Mutating a minibinder against antibiotic biosynthesis monooxygenase

The target is antibiotic biosynthesis monooxygenase: MYIVMNELHVSPEKKKMLHQRFGKASTNMANVKGCLEFMFLSNEQDDKKEIVFTKWASKEDYQNWLSSESFAKAHRNSASSEEQKPTANANELHTYELIHHFQGE

The starting binder is: SAEELLDRLLMIVFRLFNAALQAVNDLRRRAAEGGAGARRLRRLARRRQRRAQREFNNFLDFLEREERRLARQ

Predicted starting complex, target first:
């Protein structure tokens, strides 16, 4: 099993909307092959950090989801020269192989 | 319904955001392996990460506006 954690850095005033919208939208992941769990986590020590946690049956299932219809175009809307702000600590994506798992009741 | 369309759109945009960040991680891993172009790969990774973050934040702003509009109907 494979775990992906996307750490979002969002302003605190958007958290309520983000929690509600992701709570509704995550049901769409039930139709994605190999997606086993979806959780949205709020960091208690930093009110600007949220995590979208996903668990996958395999790394391949996650990679297939990333590439499904994904890419044609990234386009930058002139961001190249607008580099005025250093945002070096933006969102982080971390991926893990699940080594041990216990599920309680 | 409009709510369902926004939910689907959010998951599409979130998938694209994950893919962009995965590509950034791949660039950073290649830069860490060393060799010619490592500095260029790190610069590209930083630029793509900032763009991905900005685009995702812009989308969140759009969602917030649409939720307000729908709540008034």
């Amino acid at each position: 099993m494979y775990i992906v954690m996307n750490e979002l850095h969002v302003s605190p005033e958007k958290k309520k909307m983000l929690h509600q919208r992701f709570g509704k939208a995550s049901t769409n992941m039930a139709n994605v092959k190999g997606c086993l769990e979806f959780m949205f986590l709020s960091n208690e020590q930093d009110d600007k950090k949220e995590i979208v946690f996903t668990k996958w049956a395999s790394k391949e299932d996650y990679q297939n989801w990333l590439s499904s219809e994904s890419f044609a175009k990234a386009h930058r809307n002139s961001a190249s020269s607008e580099e005025q702000k250093p945002t070096a600590n933006a969102n982080e994506l971390h991926t893990y192989e699940l080594i041990h798992h216990f599920q309680g009741e | 319904s409009a709510e369902e369309l926004l939910d689907r759109l959010l998951m599409i945009v979130f998938r694209l955001f994950n893919a962009a960040l995965q590509a950034v991680n791949d660039l950073r891993r290649r830069a860490a392996e060393g060799g010619a172009g490592a500095r260029r790969l790190r610069r590209l990774a930083r630029r793509r990460q900032r763009r991905a973050q900005r685009e995702f934040n812009n989308f969140l702003d759009f969602l917030e506006r649409e939720e307000r509009r729908l709540a008034r109907q």

All structures and outcomes here are predictions, and none rests on a binding measurement.

The first variant is D7Q+L10V. In the binder's first helix, Asp7 forms a salt bridge with target Arg21 and touches Lys24 and Ala25, while Leu10 lies against target Arg21, Phe22 and Ala25. With these mutations, binding is predicted to be better, and the variant becomes the template, the design on which further mutations are made. Gln7 hydrogen-bonds to both the side chain and backbone of target Arg21, and Val10 keeps only the Arg21 contact. The hydrogen bonds may outweigh the lost charge pair, but the two mutations cannot be judged apart.

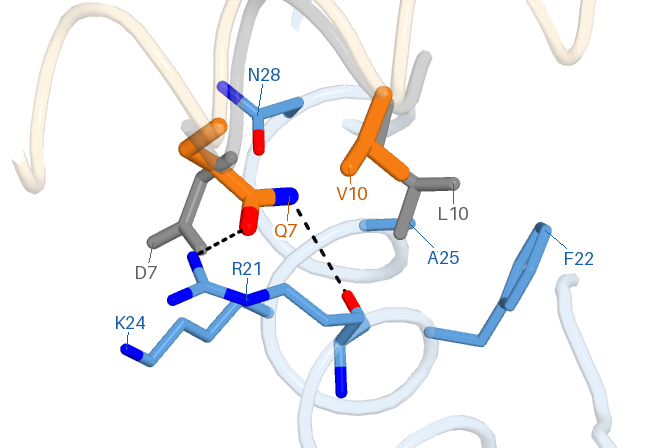
D7Q+L10V beside target Arg21, Phe22, Lys24 and Ala25, with old side chains gray, new ones orange and target residues blue. In every panel, a dashed line is a polar contact in that particular model; some don't hold up in repeat predictions, and the text doesn't count them.

In M11Q+N25M+R51T, binder Met11 starts against target Ala25, Asn28 and Met29, Asn25 hydrogen-bonds to the backbone of target Leu93, and Arg51 grazes target Ser78. The modelled hold on the target is far looser, so the template stays. Gln11 hydrogen-bonds to target Asn28 but leaves Ala25 and Met29, Met25 touches Leu93 without the backbone bond, and Thr51 has no steady partner. Lost nonpolar packing or the lost bond could be responsible.

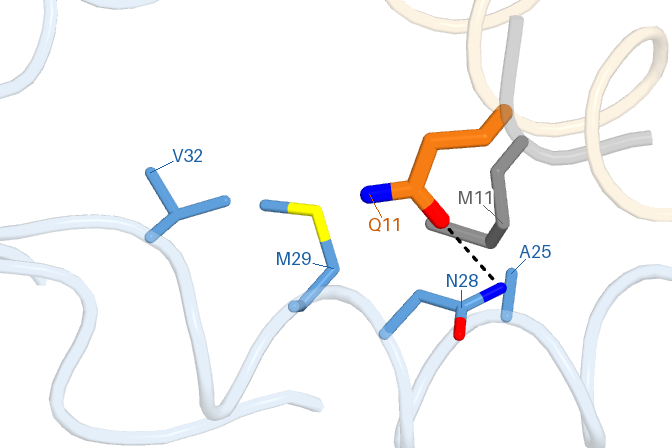
M11Q beside target Ala25, Asn28 and Met29.

E64D shortens a second-helix glutamate that forms a salt bridge with target Lys14. If it is made, the binder is expected to bind worse. Asp64 only brushes target Met17, and the binder shifts in its site. The shorter acid probably cannot reach the lysine.

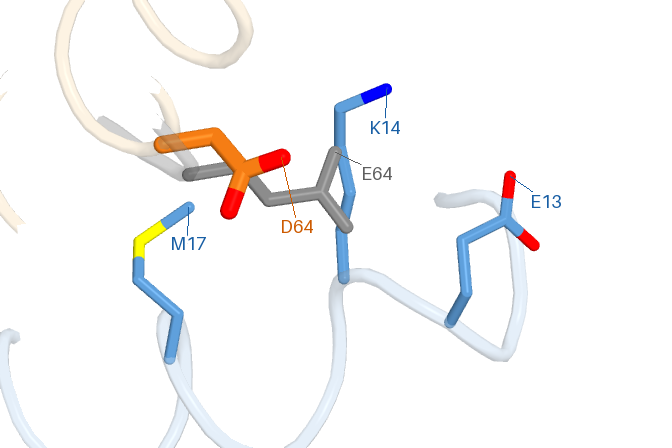
E64D beside target Glu13, Lys14 and Met17.

E3G removes a first-helix side chain that pairs with target Arg21 and Lys24. Binding is predicted to be poorer. Gly3 offers only a backbone hydrogen bond to Arg21, apparently a poor substitute for a negative charge beside these basic residues.

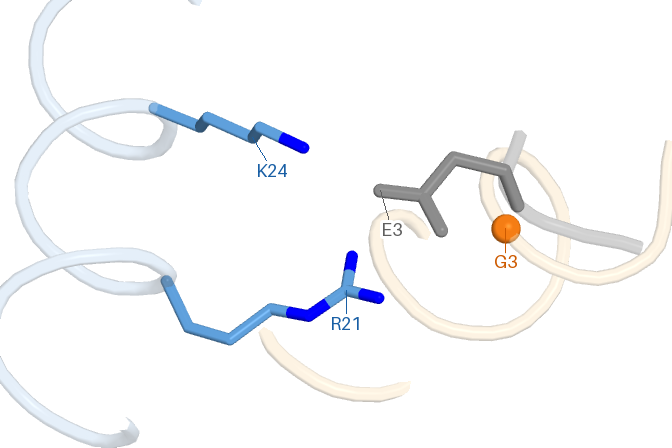
E3G beside target Arg21 and Lys24.

Q7I+R47A replaces binder Gln7, hydrogen-bonded to target Arg21, and Arg47, which skims target Glu82. The computed effect is a looser hold. Ile7 rests on target Lys24 and Ala25, and Ala47 makes no lasting contact. Isoleucine's side chain cannot hydrogen-bond, a plausible cause, although it is not tested alone.

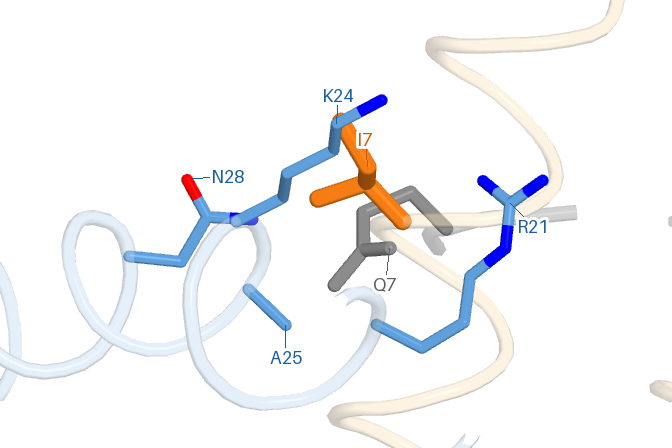
Q7I beside target Arg21, Lys24 and Ala25.

V10F enlarges a first-helix residue that touches only target Arg21. With this mutation the binder is predicted to bind better, and Phe10 enters the template. The ring reaches target Phe22 as well as Arg21, and binder Leu60 gains contact with target Leu18. An aromatic side chain probably fills this nonpolar space more fully than valine.

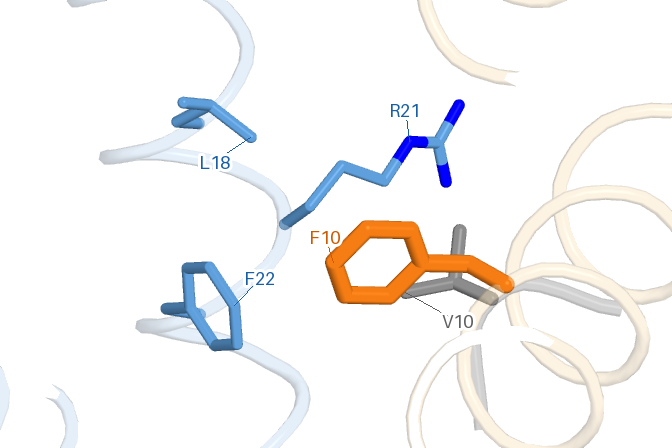
V10F beside target Leu18, Arg21 and Phe22.

N57D puts a charge on the second helix, where Asn57 has no steady target partner. Binding is expected to be comparable, and the template is kept. Asp57 just grazes target His9, presumably too lightly to matter.

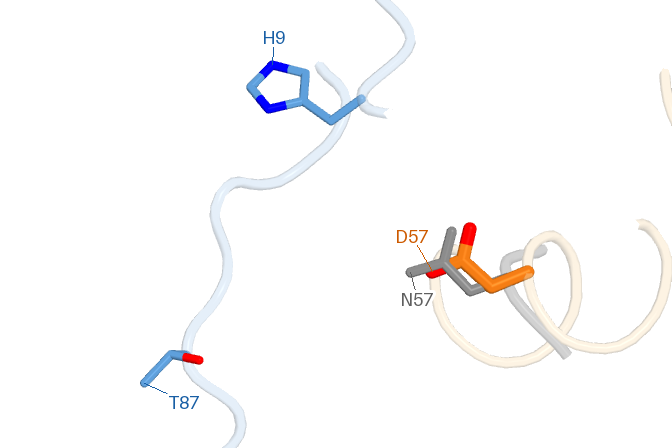
N57D beside target His9 and Thr87.

Q49L replaces a second-helix glutamine that touches target Ala90 and hydrogen-bonds to the backbone of Asn91. The modelled hold is neither tighter nor looser. Leu49 has no stable contact, and binder Gln53 also loses its bonds to Asn91. These bonds may contribute little, perhaps because water can replace them.

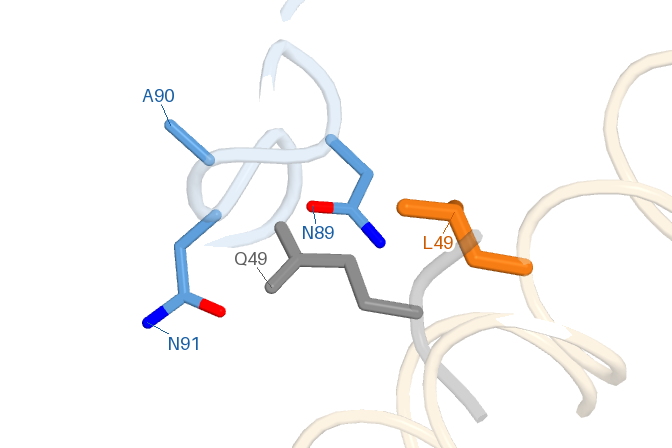
Q49L beside target Asn89, Ala90 and Asn91.

E3Y puts an aromatic ring in place of the acid paired with target Arg21 and Lys24. If it is made, the binder is predicted to bind worse. Tyr3 scarcely reaches Arg21, and the salt bridges are gone. Since both glycine and tyrosine fall short, the missing charge is a likelier cause than size.

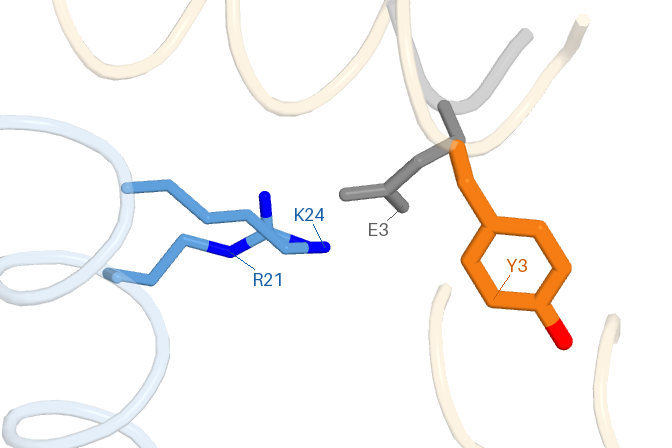
E3Y beside target Arg21 and Lys24.

R15M alters a first-helix arginine that lies along target Trp65, Leu66 and Ser70 and hydrogen-bonds to Ser68. Computed binding is comparable, and Arg15 stays. Met15 loses the hydrogen bond but keeps target Trp65 and Leu66 and meets Glu69. Packing by a long side chain seems to matter more here than charge.

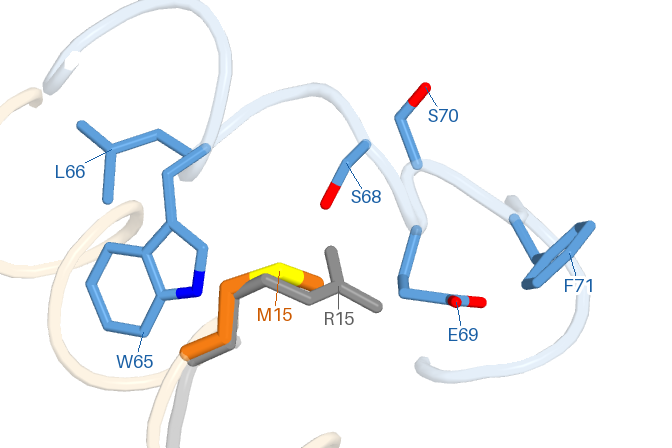
R15M beside target Trp65, Leu66, Ser68 and Glu69.

E3D+L9E+L16N falls wholly in the first helix, where Glu3 pairs with target Arg21 and Lys24, Leu9 has no steady contact, and Leu16 brushes target Phe71. The predicted hold is tighter, and all three mutations join the template. Asp3 keeps the salt bridges, Glu9 hydrogen-bonds to target His75, and Asn16 lightly meets target Ser70 and Ala72. The new bond may help, as may replacing little-used leucines with polar residues, but no single mutation can be credited.

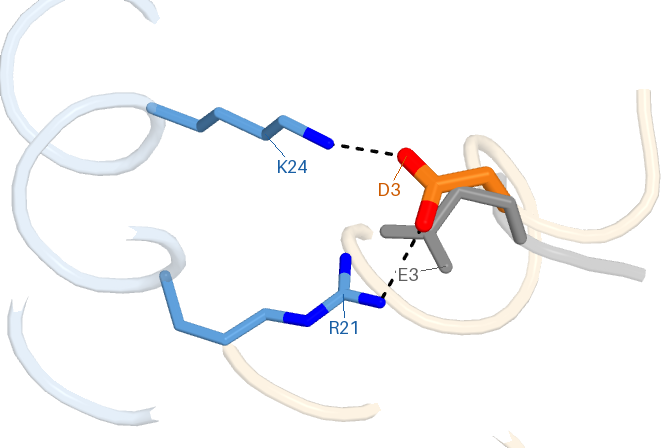
E3D beside target Arg21 and Lys24.

Q49L+Q53N changes binder Gln49, bonded to the backbone of target Asn91, and Gln53, which now only skims target Ala90 and Asn91. The binder is expected to bind about equally well, and the pair is not kept. Leu49 touches target Asn89, while Asn53 hydrogen-bonds to target Asn91 and the backbone of Ala88. Contacts with this loop appear to rearrange at little cost or gain.

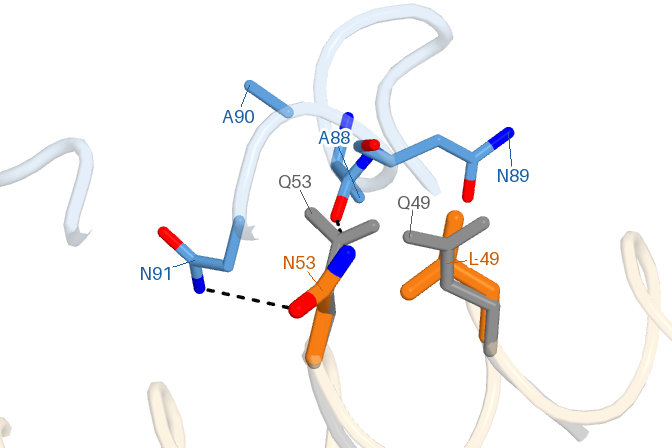
Q49L+Q53N beside target Ala88, Asn89, Ala90 and Asn91.

In Q7D+N16I+L63F, binder Gln7 starts with hydrogen bonds to target Arg21 and Asn28, Asn16 grazes target Ser70 and Ala72, and Leu63 rests on target Met17 and Arg21. Binding is predicted to be far poorer. Asp7 trades those bonds for a salt bridge with Arg21, Ile16 meets target Phe71, and Phe63 keeps the leucine's partners. Binder Asn18 also loses its bond to target Asn6. The missing hydrogen bonds are a possible cause, though any of the mutations could contribute.

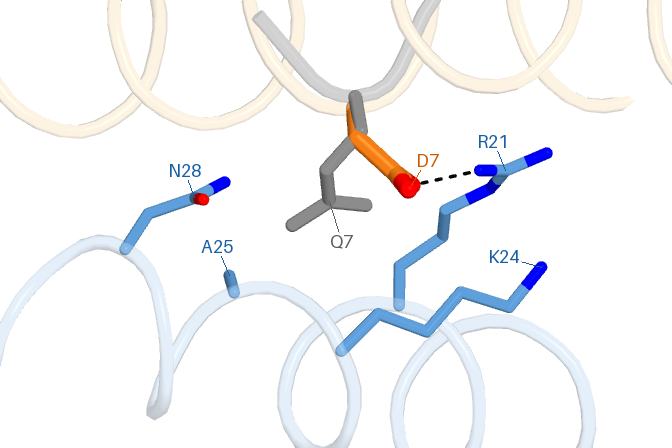
Q7D beside target Arg21, Lys24 and Asn28.

Q53N alone shortens the glutamine that lightly touches target Ala90 and Asn91. The computed hold is essentially unchanged. Asn53 lies against Asn91 and hydrogen-bonds to it, again suggesting that bonds to this loop add little.

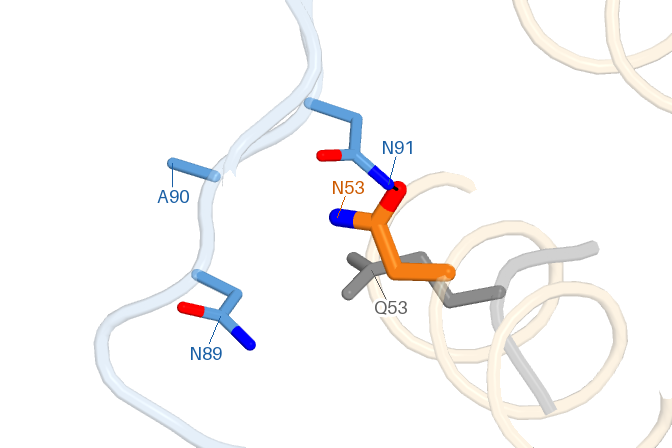
Q53N beside target Asn89, Ala90 and Asn91.

G35L+N57D changes a glycine in the binder's loop and an asparagine in its second helix, neither in steady contact with the target. With both made, the binder is predicted to bind about as well as the template. Leu35 finds no partner and Asp57 merely brushes target Pro86, so both probably lie outside the working interface.

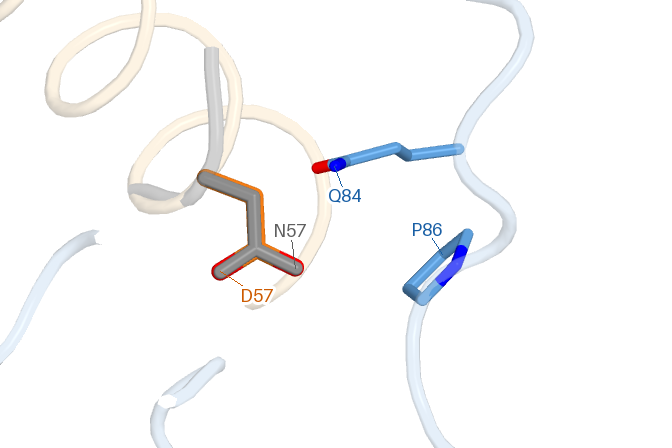
N57D beside target Gln84 and Pro86.

Q7D+E9L+L70I replaces binder Gln7, bonded to target Arg21 and Asn28, along with Glu9, bonded to target His75, and Leu70, which has no regular partner. Binding is expected to be far poorer. Asp7 forms salt bridges with target Arg21 and Lys24, while Leu9 and Ile70 make no steady contact. Both variants that restore Asp7 fare badly, suggesting that charge cannot replace glutamine's hydrogen bonds, but neither isolates it, and the lost His75 bond may also count.

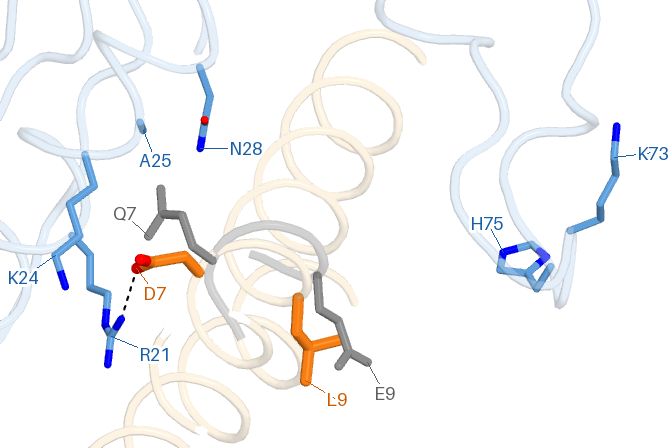
Q7D+E9L beside target Arg21, Lys24, Asn28 and His75.

N58R lengthens a second-helix residue that rests on target Asn77. The modelled hold is neither tighter nor looser, and Asn58 stays. Arg58 only skims target Asn77 and Ser78, so this peripheral contact probably carries little weight.

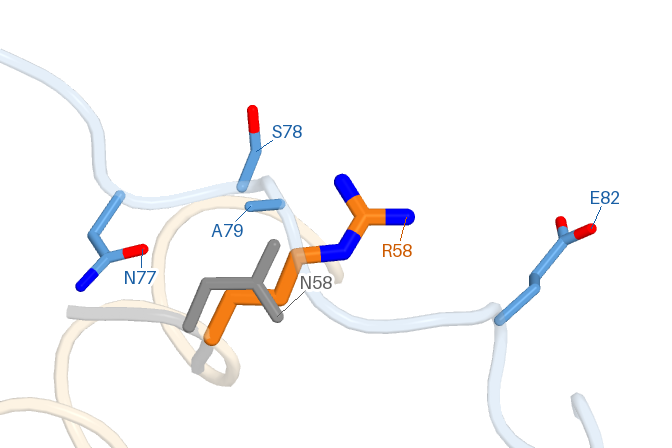
N58R beside target Asn77 and Ser78.

The best design carries E3D+D7Q+L9E+L10F+L16N relative to the starting binder and is predicted to bind far better than it: SADELLQREFMIVFRNFNAALQAVNDLRRRAAEGGAGARRLRRLARRRQRRAQREFNNFLDFLEREERRLARQ

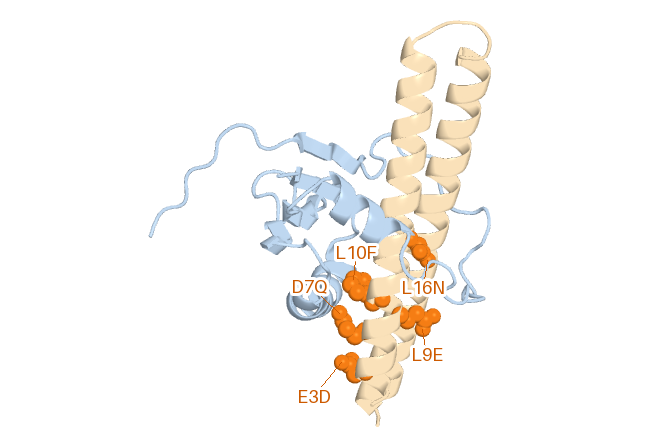
The final complex, with the target pale blue, the binder pale orange and side chains that differ from the start as orange spheres.

The predictions favor a binder that surrounds target Arg21 and its neighbors with complementary chemistry. That means an acid at binder position 3 for target Arg21 and Lys24, an aromatic ring at 10 for Arg21 and Phe22, and probably glutamine at 7 to hydrogen-bond with Arg21 and Asn28. Position 64 does better with glutamate, long enough to reach target Lys14. Binder Glu9 and Asn16 are supported only in combination, as are Met11, against target Ala25 and Met29, and Asn25, bonded to the backbone of target Leu93. Binder Phe14 sits among target Phe22, Val52 and Trp65, but its importance is untested.

The predictions argue against removing the charge at binder position 3 or shortening the acid at 64, and less certainly against aspartate or isoleucine at 7. Position 15 accepts arginine or methionine, and the mutations tried at 35, 49, 53, 57 and 58 make little predicted difference.